Target, a 4Fe-4S ferredoxin-type domain-containing protein from Alteromonadales (possibly a single domain of it): MSVSITKDCIACFACKEVCPQKAISSGQSAFSVIAHRCNECSDNPNGPQCAHICPVETAIVDNKGQALNPLGSLTGLPQDLNVIALSN

Starting design, a 75-residue minibinder: SNYEVAAKQRKALRAIRTQLKRVRGNKEDALRFLDKMEEVADVAERSKEEPEAREFGRELRRFVRENRREVERLP

Predicted structure:
């Protein structure tokens, strides 16, 4: 089983650079995971390195399709109008 | 192709700039966002295989440096 990269990826290359199994392939439109190389970072005590570095909260999902970085989880940066409403 | 990658990198930098504007109303959130962007820039600049990633990382670090000074002045 492996993680997957969604269309929300911004092609910043960070996840590809940190993957210890080199399981991430860069393509013309989006990055993808080479499933047989991915071990879901099961041997890393800090967990999935790609999710750790990825700046886009919904770009990387687990084997069940659930975002490893749900909205607001990485930096407390909601993707909604609540943050902007304070400046209105 | 290289042209399509470069265009996607420019779009990515625009999206990052827009995100910062959305969160600058909270100094701590803005600083945390910039810290994450600096970490991304560090990783991208170290790319062995992709010159475009290294260039993106340098551009992103410049963005972070320029904006951190402004954000640190926020009340």
């Amino acid at each position: 089983m492996s993680v997957s990269i969604t269309k929300d990826c911004i092609a910043c290359f960070a996840c590809k650079e940190v993957c210890p199994q080199k399981a991430i392939s860069s393509g013309q439109s989006a990055f993808s995971v080479i499933a047989h190389r991915c071990n879901e970072c099961s041997d890393n005590p800090n967990g999935p390195q790609c999710a750790h570095i990825c700046p886009v909260e919904t770009a990387i999902v687990d084997n069940k399709g659930q975002a490893l970085n749900p909205l607001g989880s990485l930096t407390g940066l909601p993707q909604d109008l609540n943050v902007i409403a304070l400046s209105n | 192709s290289n042209y399509e990658v470069a265009a996607k990198q420019r779009k990515a930098l625009r999206a990052i700039r827009t995100q910062l504007k959305r969160v600058r109303g909270n100094k701590e959130d803005a600083l945390r966002f910039l810290d994450k962007m600096e970490e991304v820039a560090d990783v991208a600049e170290r790319s062995k295989e992709e010159p475009e990633a290294r260039e993106f990382g340098r551009e992103l670090r410049r963005f972070v440096r320029e904006n951190r000074r402004e954000v640190e002045r926020l009340p």

The site combined target loop residues, including I10, C12, F13, P55 and L77, with helical residues such as A14, E17, H52 and I53. Binder helix 2 ran across its middle, with V40 against target P55, while helix 1 reached target I10 and L77 and helix 3 met target C12 and F13. All structures here were computed, and every verdict on binding is a prediction drawn from their interfaces, not a measurement.

The first candidate, K8→E, was predicted to be neutral. In binder helix 1, the lysine had rested against target A11 and hydrogen-bonded to the backbone of target S29, whereas glutamate only brushed target Q28. Those lysine contacts appeared dispensable, and the starting sequence remained the working design.

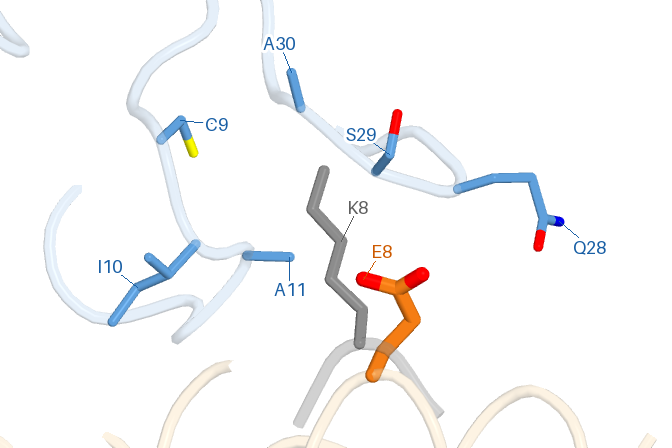
K8→E near target A11, Q28 and S29, with the old side chain in gray, the new one in orange and target residues in blue. These views use one predicted model apiece and draw its polar contacts as dashes; a bond that most other predictions lack is treated as absent in the text.

F33→Y + A44→T brought a large predicted gain and became the working design. Both mutations lay in helix 2. Tyrosine settled against target L74 and T75, where phenylalanine had only skimmed T75, and threonine packed on target A14, where alanine had scarcely reached target C12. The pose shifted, bringing binder E52 onto target F13 and taking binder V43 off A14. Fuller packing at both ends of the helix may explain the gain, though neither mutation was tested alone.

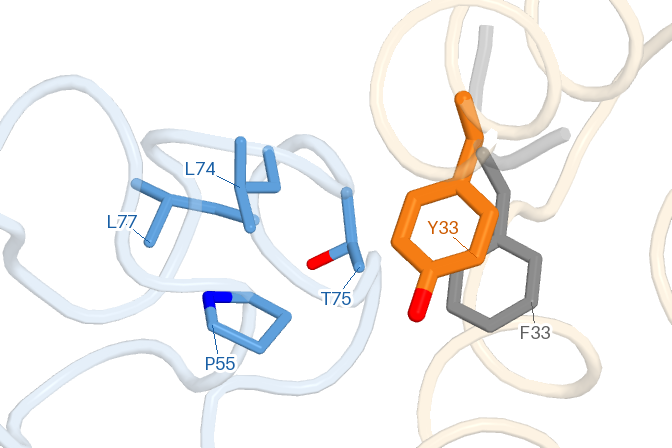
F33→Y beside target P55, L74, T75 and L77.

S47→D was predicted to be deleterious. This serine, in the loop after helix 2, had hydrogen-bonded to target E17. Aspartate kept touching E17 but placed one negative charge beside another, which probably outweighed a new salt bridge between binder E49 and target K16.

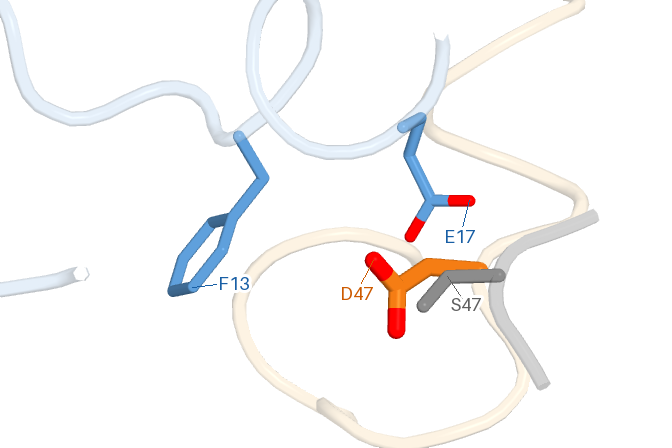
S47→D with target F13 and E17.

A large predicted loss followed T44→K + S47→N. Lysine left target A14 to lie against target C12 and hydrogen-bond to its backbone, while asparagine lost the serine's bond to target E17 and found no lasting partner. Binder E52 and A53 also came off target F13, suggesting that this whole end of the interface had loosened.

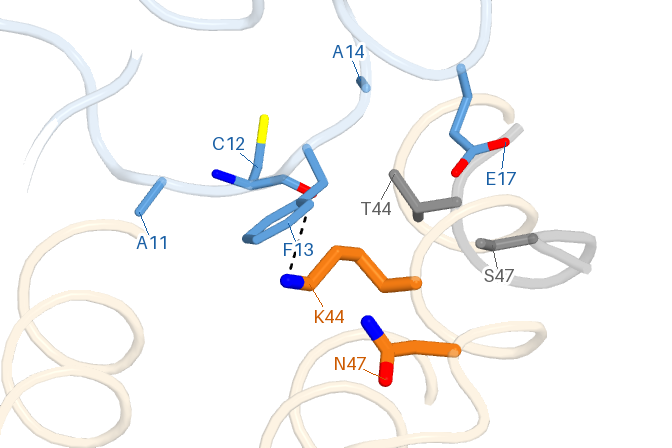
T44→K + S47→N near target C12, F13, A14 and E17.

The candidate R22→Y + K36→I gave a predicted loss. In helix 1, tyrosine exchanged the arginine's salt bridge with target E57 for packing on target L77 and A85. In helix 2, isoleucine retained contact with target L74 but could not reproduce the lysine's hydrogen bonds to target H52. The added nonpolar contact apparently did not repay the polar interactions given up.

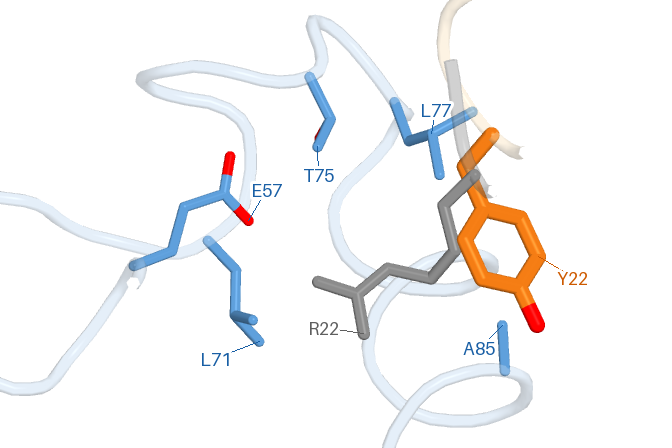
R22→Y among target E57, L77 and A85.

R22→E + K36→I was predicted to be strongly deleterious. The same polar bonds disappeared, glutamate lay against target L77, and isoleucine now hardly reached target L74. The pose moved, separating binder I16 from target I10 and binder E52 from target F13. Alongside I36, glutamate thus fared worse than tyrosine, perhaps because an acid suited the surroundings of target E57 and L77 poorly in this arrangement.

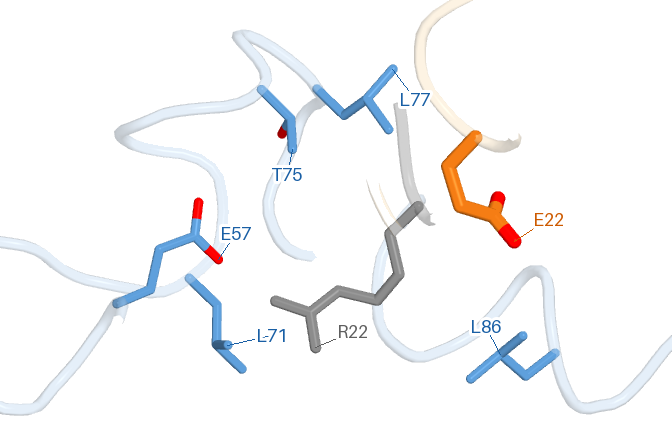
R22→E near target E57 and L77.

For K8→L + M37→Q, the result was a predicted loss. Leucine packed against target Q28, which the lysine had only grazed in the working design. Glutamine in helix 2 preserved the methionine's contact with target P55 and added a hydrogen bond to its backbone, and binder E50 paired with target K16. These added contacts did not explain the outcome.

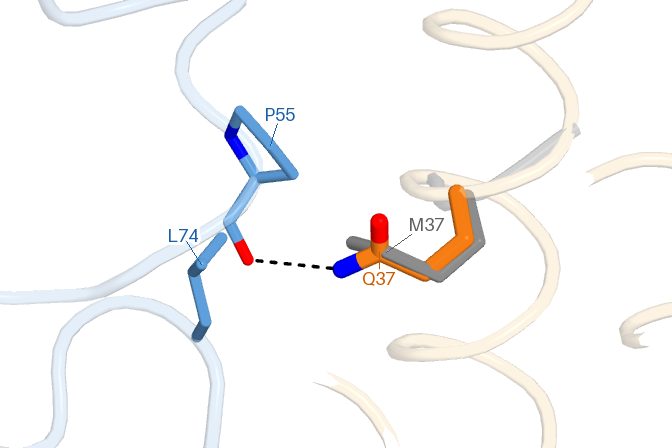
M37→Q beside target P55 and L74.

I16→V + R22→K was predicted to be deleterious. Both were conservative helix 1 mutations, yet the shorter valine nearly lost touch with target I10, and lysine failed to keep the salt bridge to target E57, merely skimming target L77. Binder Y33 also left target T75. Side-chain reach may have mattered at either position.

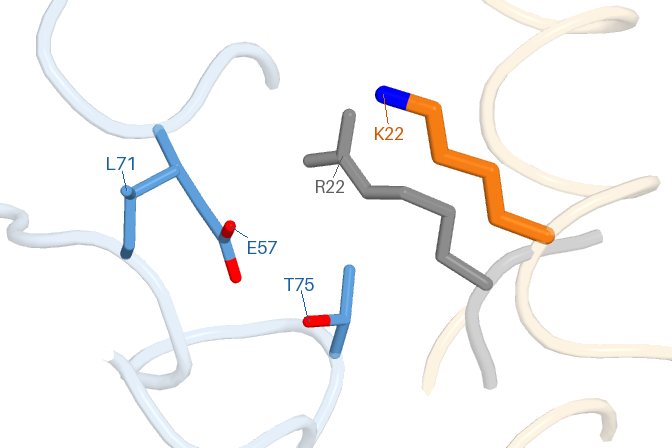
R22→K with target E57, L71 and T75.

V40→L + T44→M produced a large predicted loss. Leucine stayed on target P55 but traded target I53 for A14, while methionine moved from A14 to target C12. Binder I16, E52 and F56 lost their hold on target I10, F13 and C12, respectively. Two longer side chains on the central helix may have propped the flanking helices away.

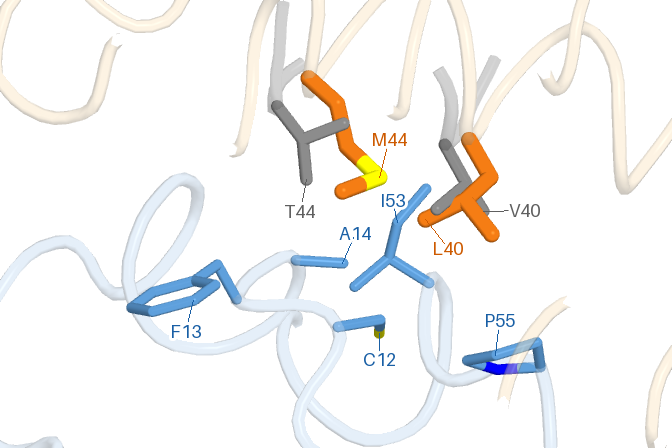
V40→L + T44→M against target C12, A14, I53 and P55.

Y33→K + E39→L was predicted to be strongly deleterious. Lysine made only glancing contact with target L74 and G76, where the ring had lain on L74 and T75, while leucine touched target I53 as glutamate had. The pose shifted, and binder I16, V23 and K36 each lost packing. A flexible, charged chain was plausibly a poor substitute for the ring, although leucine could have contributed.

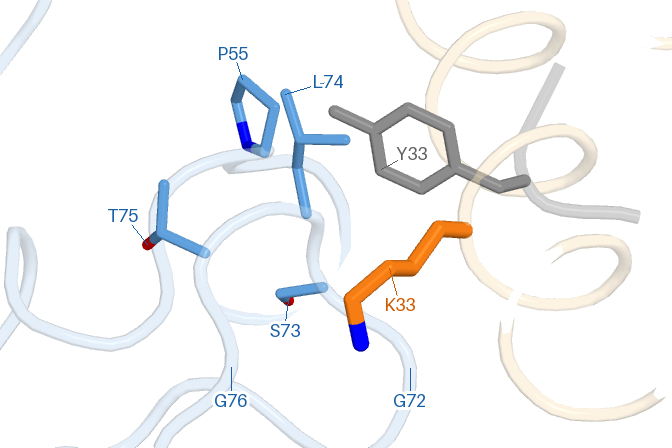
Y33→K along target L74, T75 and G76.

A predicted gain came from D29→A + Y33→F, and this candidate became the working design. Aspartate in helix 2 had lacked a consistent partner, whereas alanine packed on target L77. Phenylalanine kept the tyrosine's contacts with target L74 and T75, and binder R32 gained a hydrogen bond to the T75 backbone. Removing a charge near a leucine may have let the surfaces close. Restoring F33 also showed that the tyrosine hydroxyl was not required here.

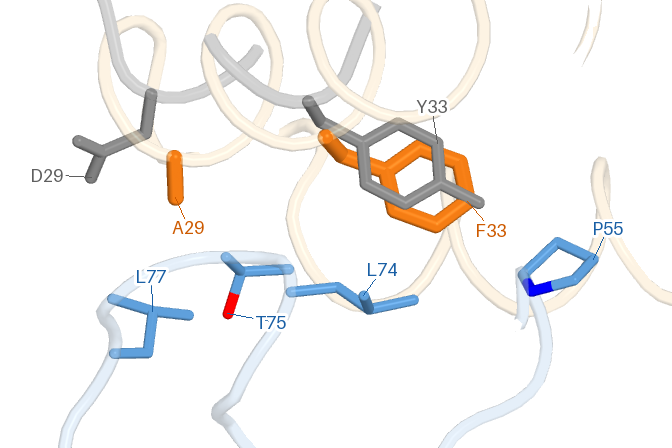
D29→A + Y33→F beside target L74, T75 and L77.

F56→M was predicted to be beneficial and was carried into the working design. Both side chains, in helix 3, rested on target C12. With methionine, binder V40 also reached C12, binder K36 met target P55, and binder K8 met target Q28. In exchange, binder F33 eased off target L74, and hydrogen bonds from binder Q19 to target P55 and from K36 to the target H52 side chain were lost. The more flexible methionine may have allowed closer seating around C12.

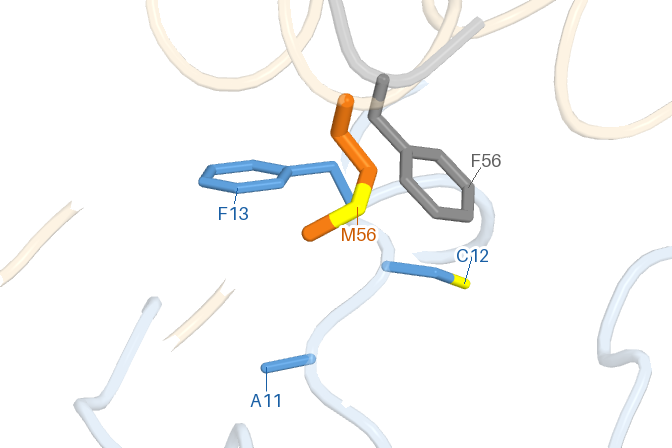
F56→M next to target A11, C12 and F13.

A29→L + F33→Y led to a predicted loss. Alanine had touched both target T75 and L77, but leucine kept only L77, and binder N26 lost its own contact there. Tyrosine packed on target L74 more fully than phenylalanine had. Since tyrosine had featured in an earlier gain, crowding at position 29 was the likelier cause, though it was not isolated.

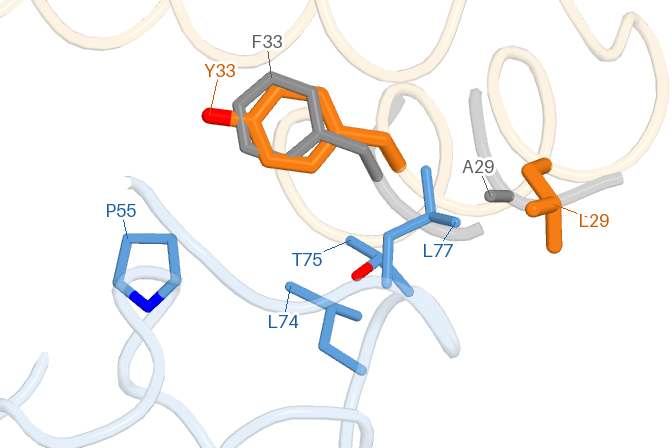
A29→L + F33→Y near target L74, T75 and L77.

On its own, V40→E caused a large predicted loss. Valine had nestled among target C12, A14, I53 and P55, and glutamate retained only the last two. Burying a carboxylate in this largely nonpolar hollow probably cost hydration without supplying an opposite charge.

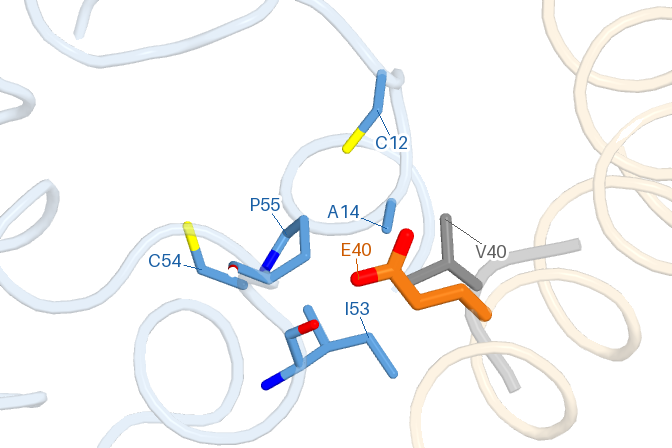
V40→E among target C12, A14, I53 and P55.

R22→E was predicted to be neutral. In this working design the arginine no longer paired with target E57 and only brushed target L81, and glutamate made no persistent contact. Binder Q19 regained its bond to the target P55 backbone. The mutation was not kept, but its contrast with the earlier R22→E pair suggested that the cost there depended on the pose or on K36→I.

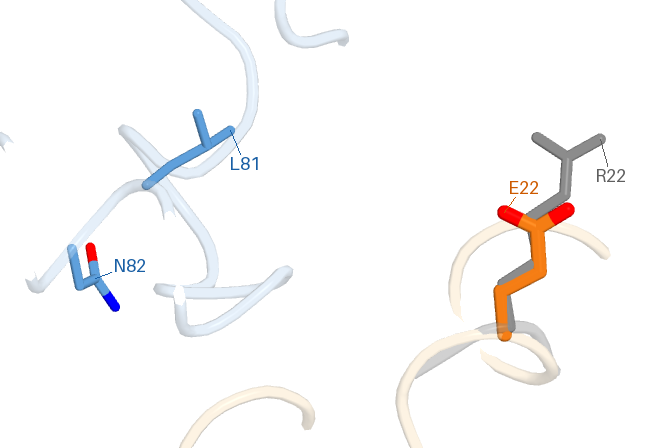
R22→E near target L81 and N82.

With A12→S + V40→T came a large predicted loss. Serine in helix 1 stayed against target I10 and added a hydrogen bond to its backbone. Threonine still touched target C12 and A14, but replaced packing on target I53 and P55 with a bond to the I53 backbone. Given the V40→E result, polarity at position 40 was a plausible cause, with the serine's share unresolved.

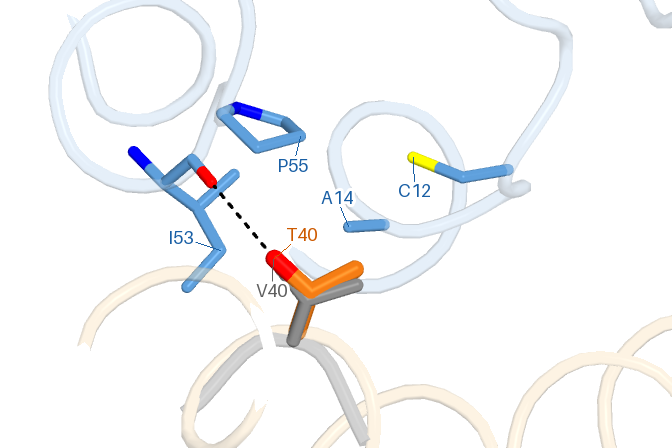
V40→T with target C12, A14, I53 and P55.

E4→F + V23→Y was predicted to be deleterious. Near the start of helix 1, phenylalanine found no stable partner where glutamate had grazed target Q28. Tyrosine kept the valine's contact with target T75 but lost target L77, suggesting that a compact side chain fitted that loop better.

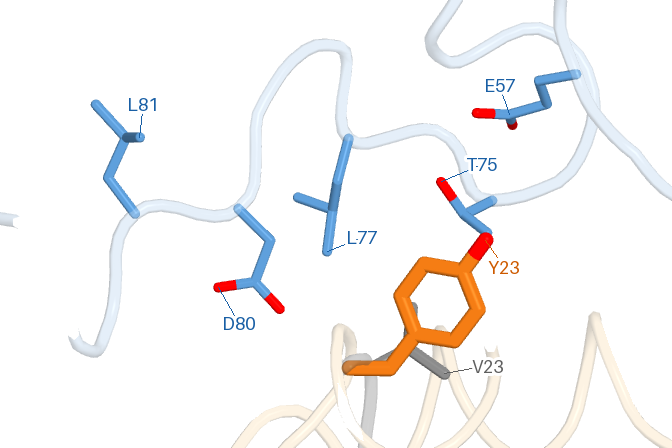
V23→Y beside target T75 and L77.

S47→G resulted in a predicted loss. Glycine gave up the serine's hydrogen bond and most of its contact with target E17. The backbones of binder K48 and E49 bonded to E17 instead, and E49 touched target K16, but this apparently did not compensate. Extra loop flexibility may have added to the cost.

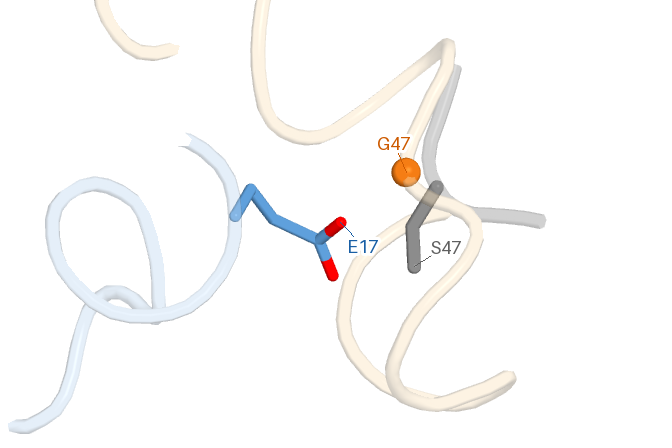
S47→G next to target E17.

The best design overall carried D29→A + A44→T + F56→M, with a confidently modelled interface and a large predicted gain over the start: SNYEVAAKQRKALRAIRTQLKRVRGNKEAALRFLDKMEEVADVTERSKEEPEAREMGRELRRFVRENRREVERLP

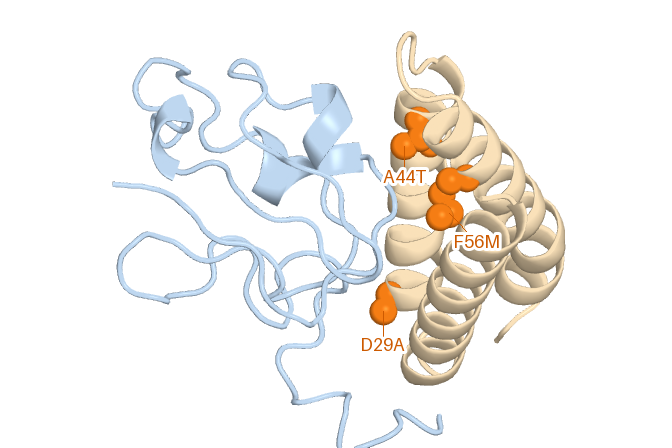
The final complex, with the target in pale blue, the binder in pale orange and side chains that differ from the start as orange spheres.

The predictions favored a closely fitted helix 2, centered on a compact, nonpolar V40 among target C12, A14, I53 and P55. They also favored a modest T44 against target F13 and A14, a small, neutral hydrogen-bond donor such as S47 for target E17, and a flexible M56 over target C12. Evidence from paired mutations further supported a small A29 and compact V23 at target T75 and L77, an aromatic ring at binder position 33, K36 bonding to the target H52 backbone, and I16 reaching target I10. Binder positions 8 and 22 each tolerated glutamate in at least one background. The changes to avoid were charge or polarity at binder position 40, an acid facing target E17, and, less certainly, extra bulk at binder positions 23, 29, 40 and 44. New hydrogen bonds did not offset predicted losses when the central packing suffered.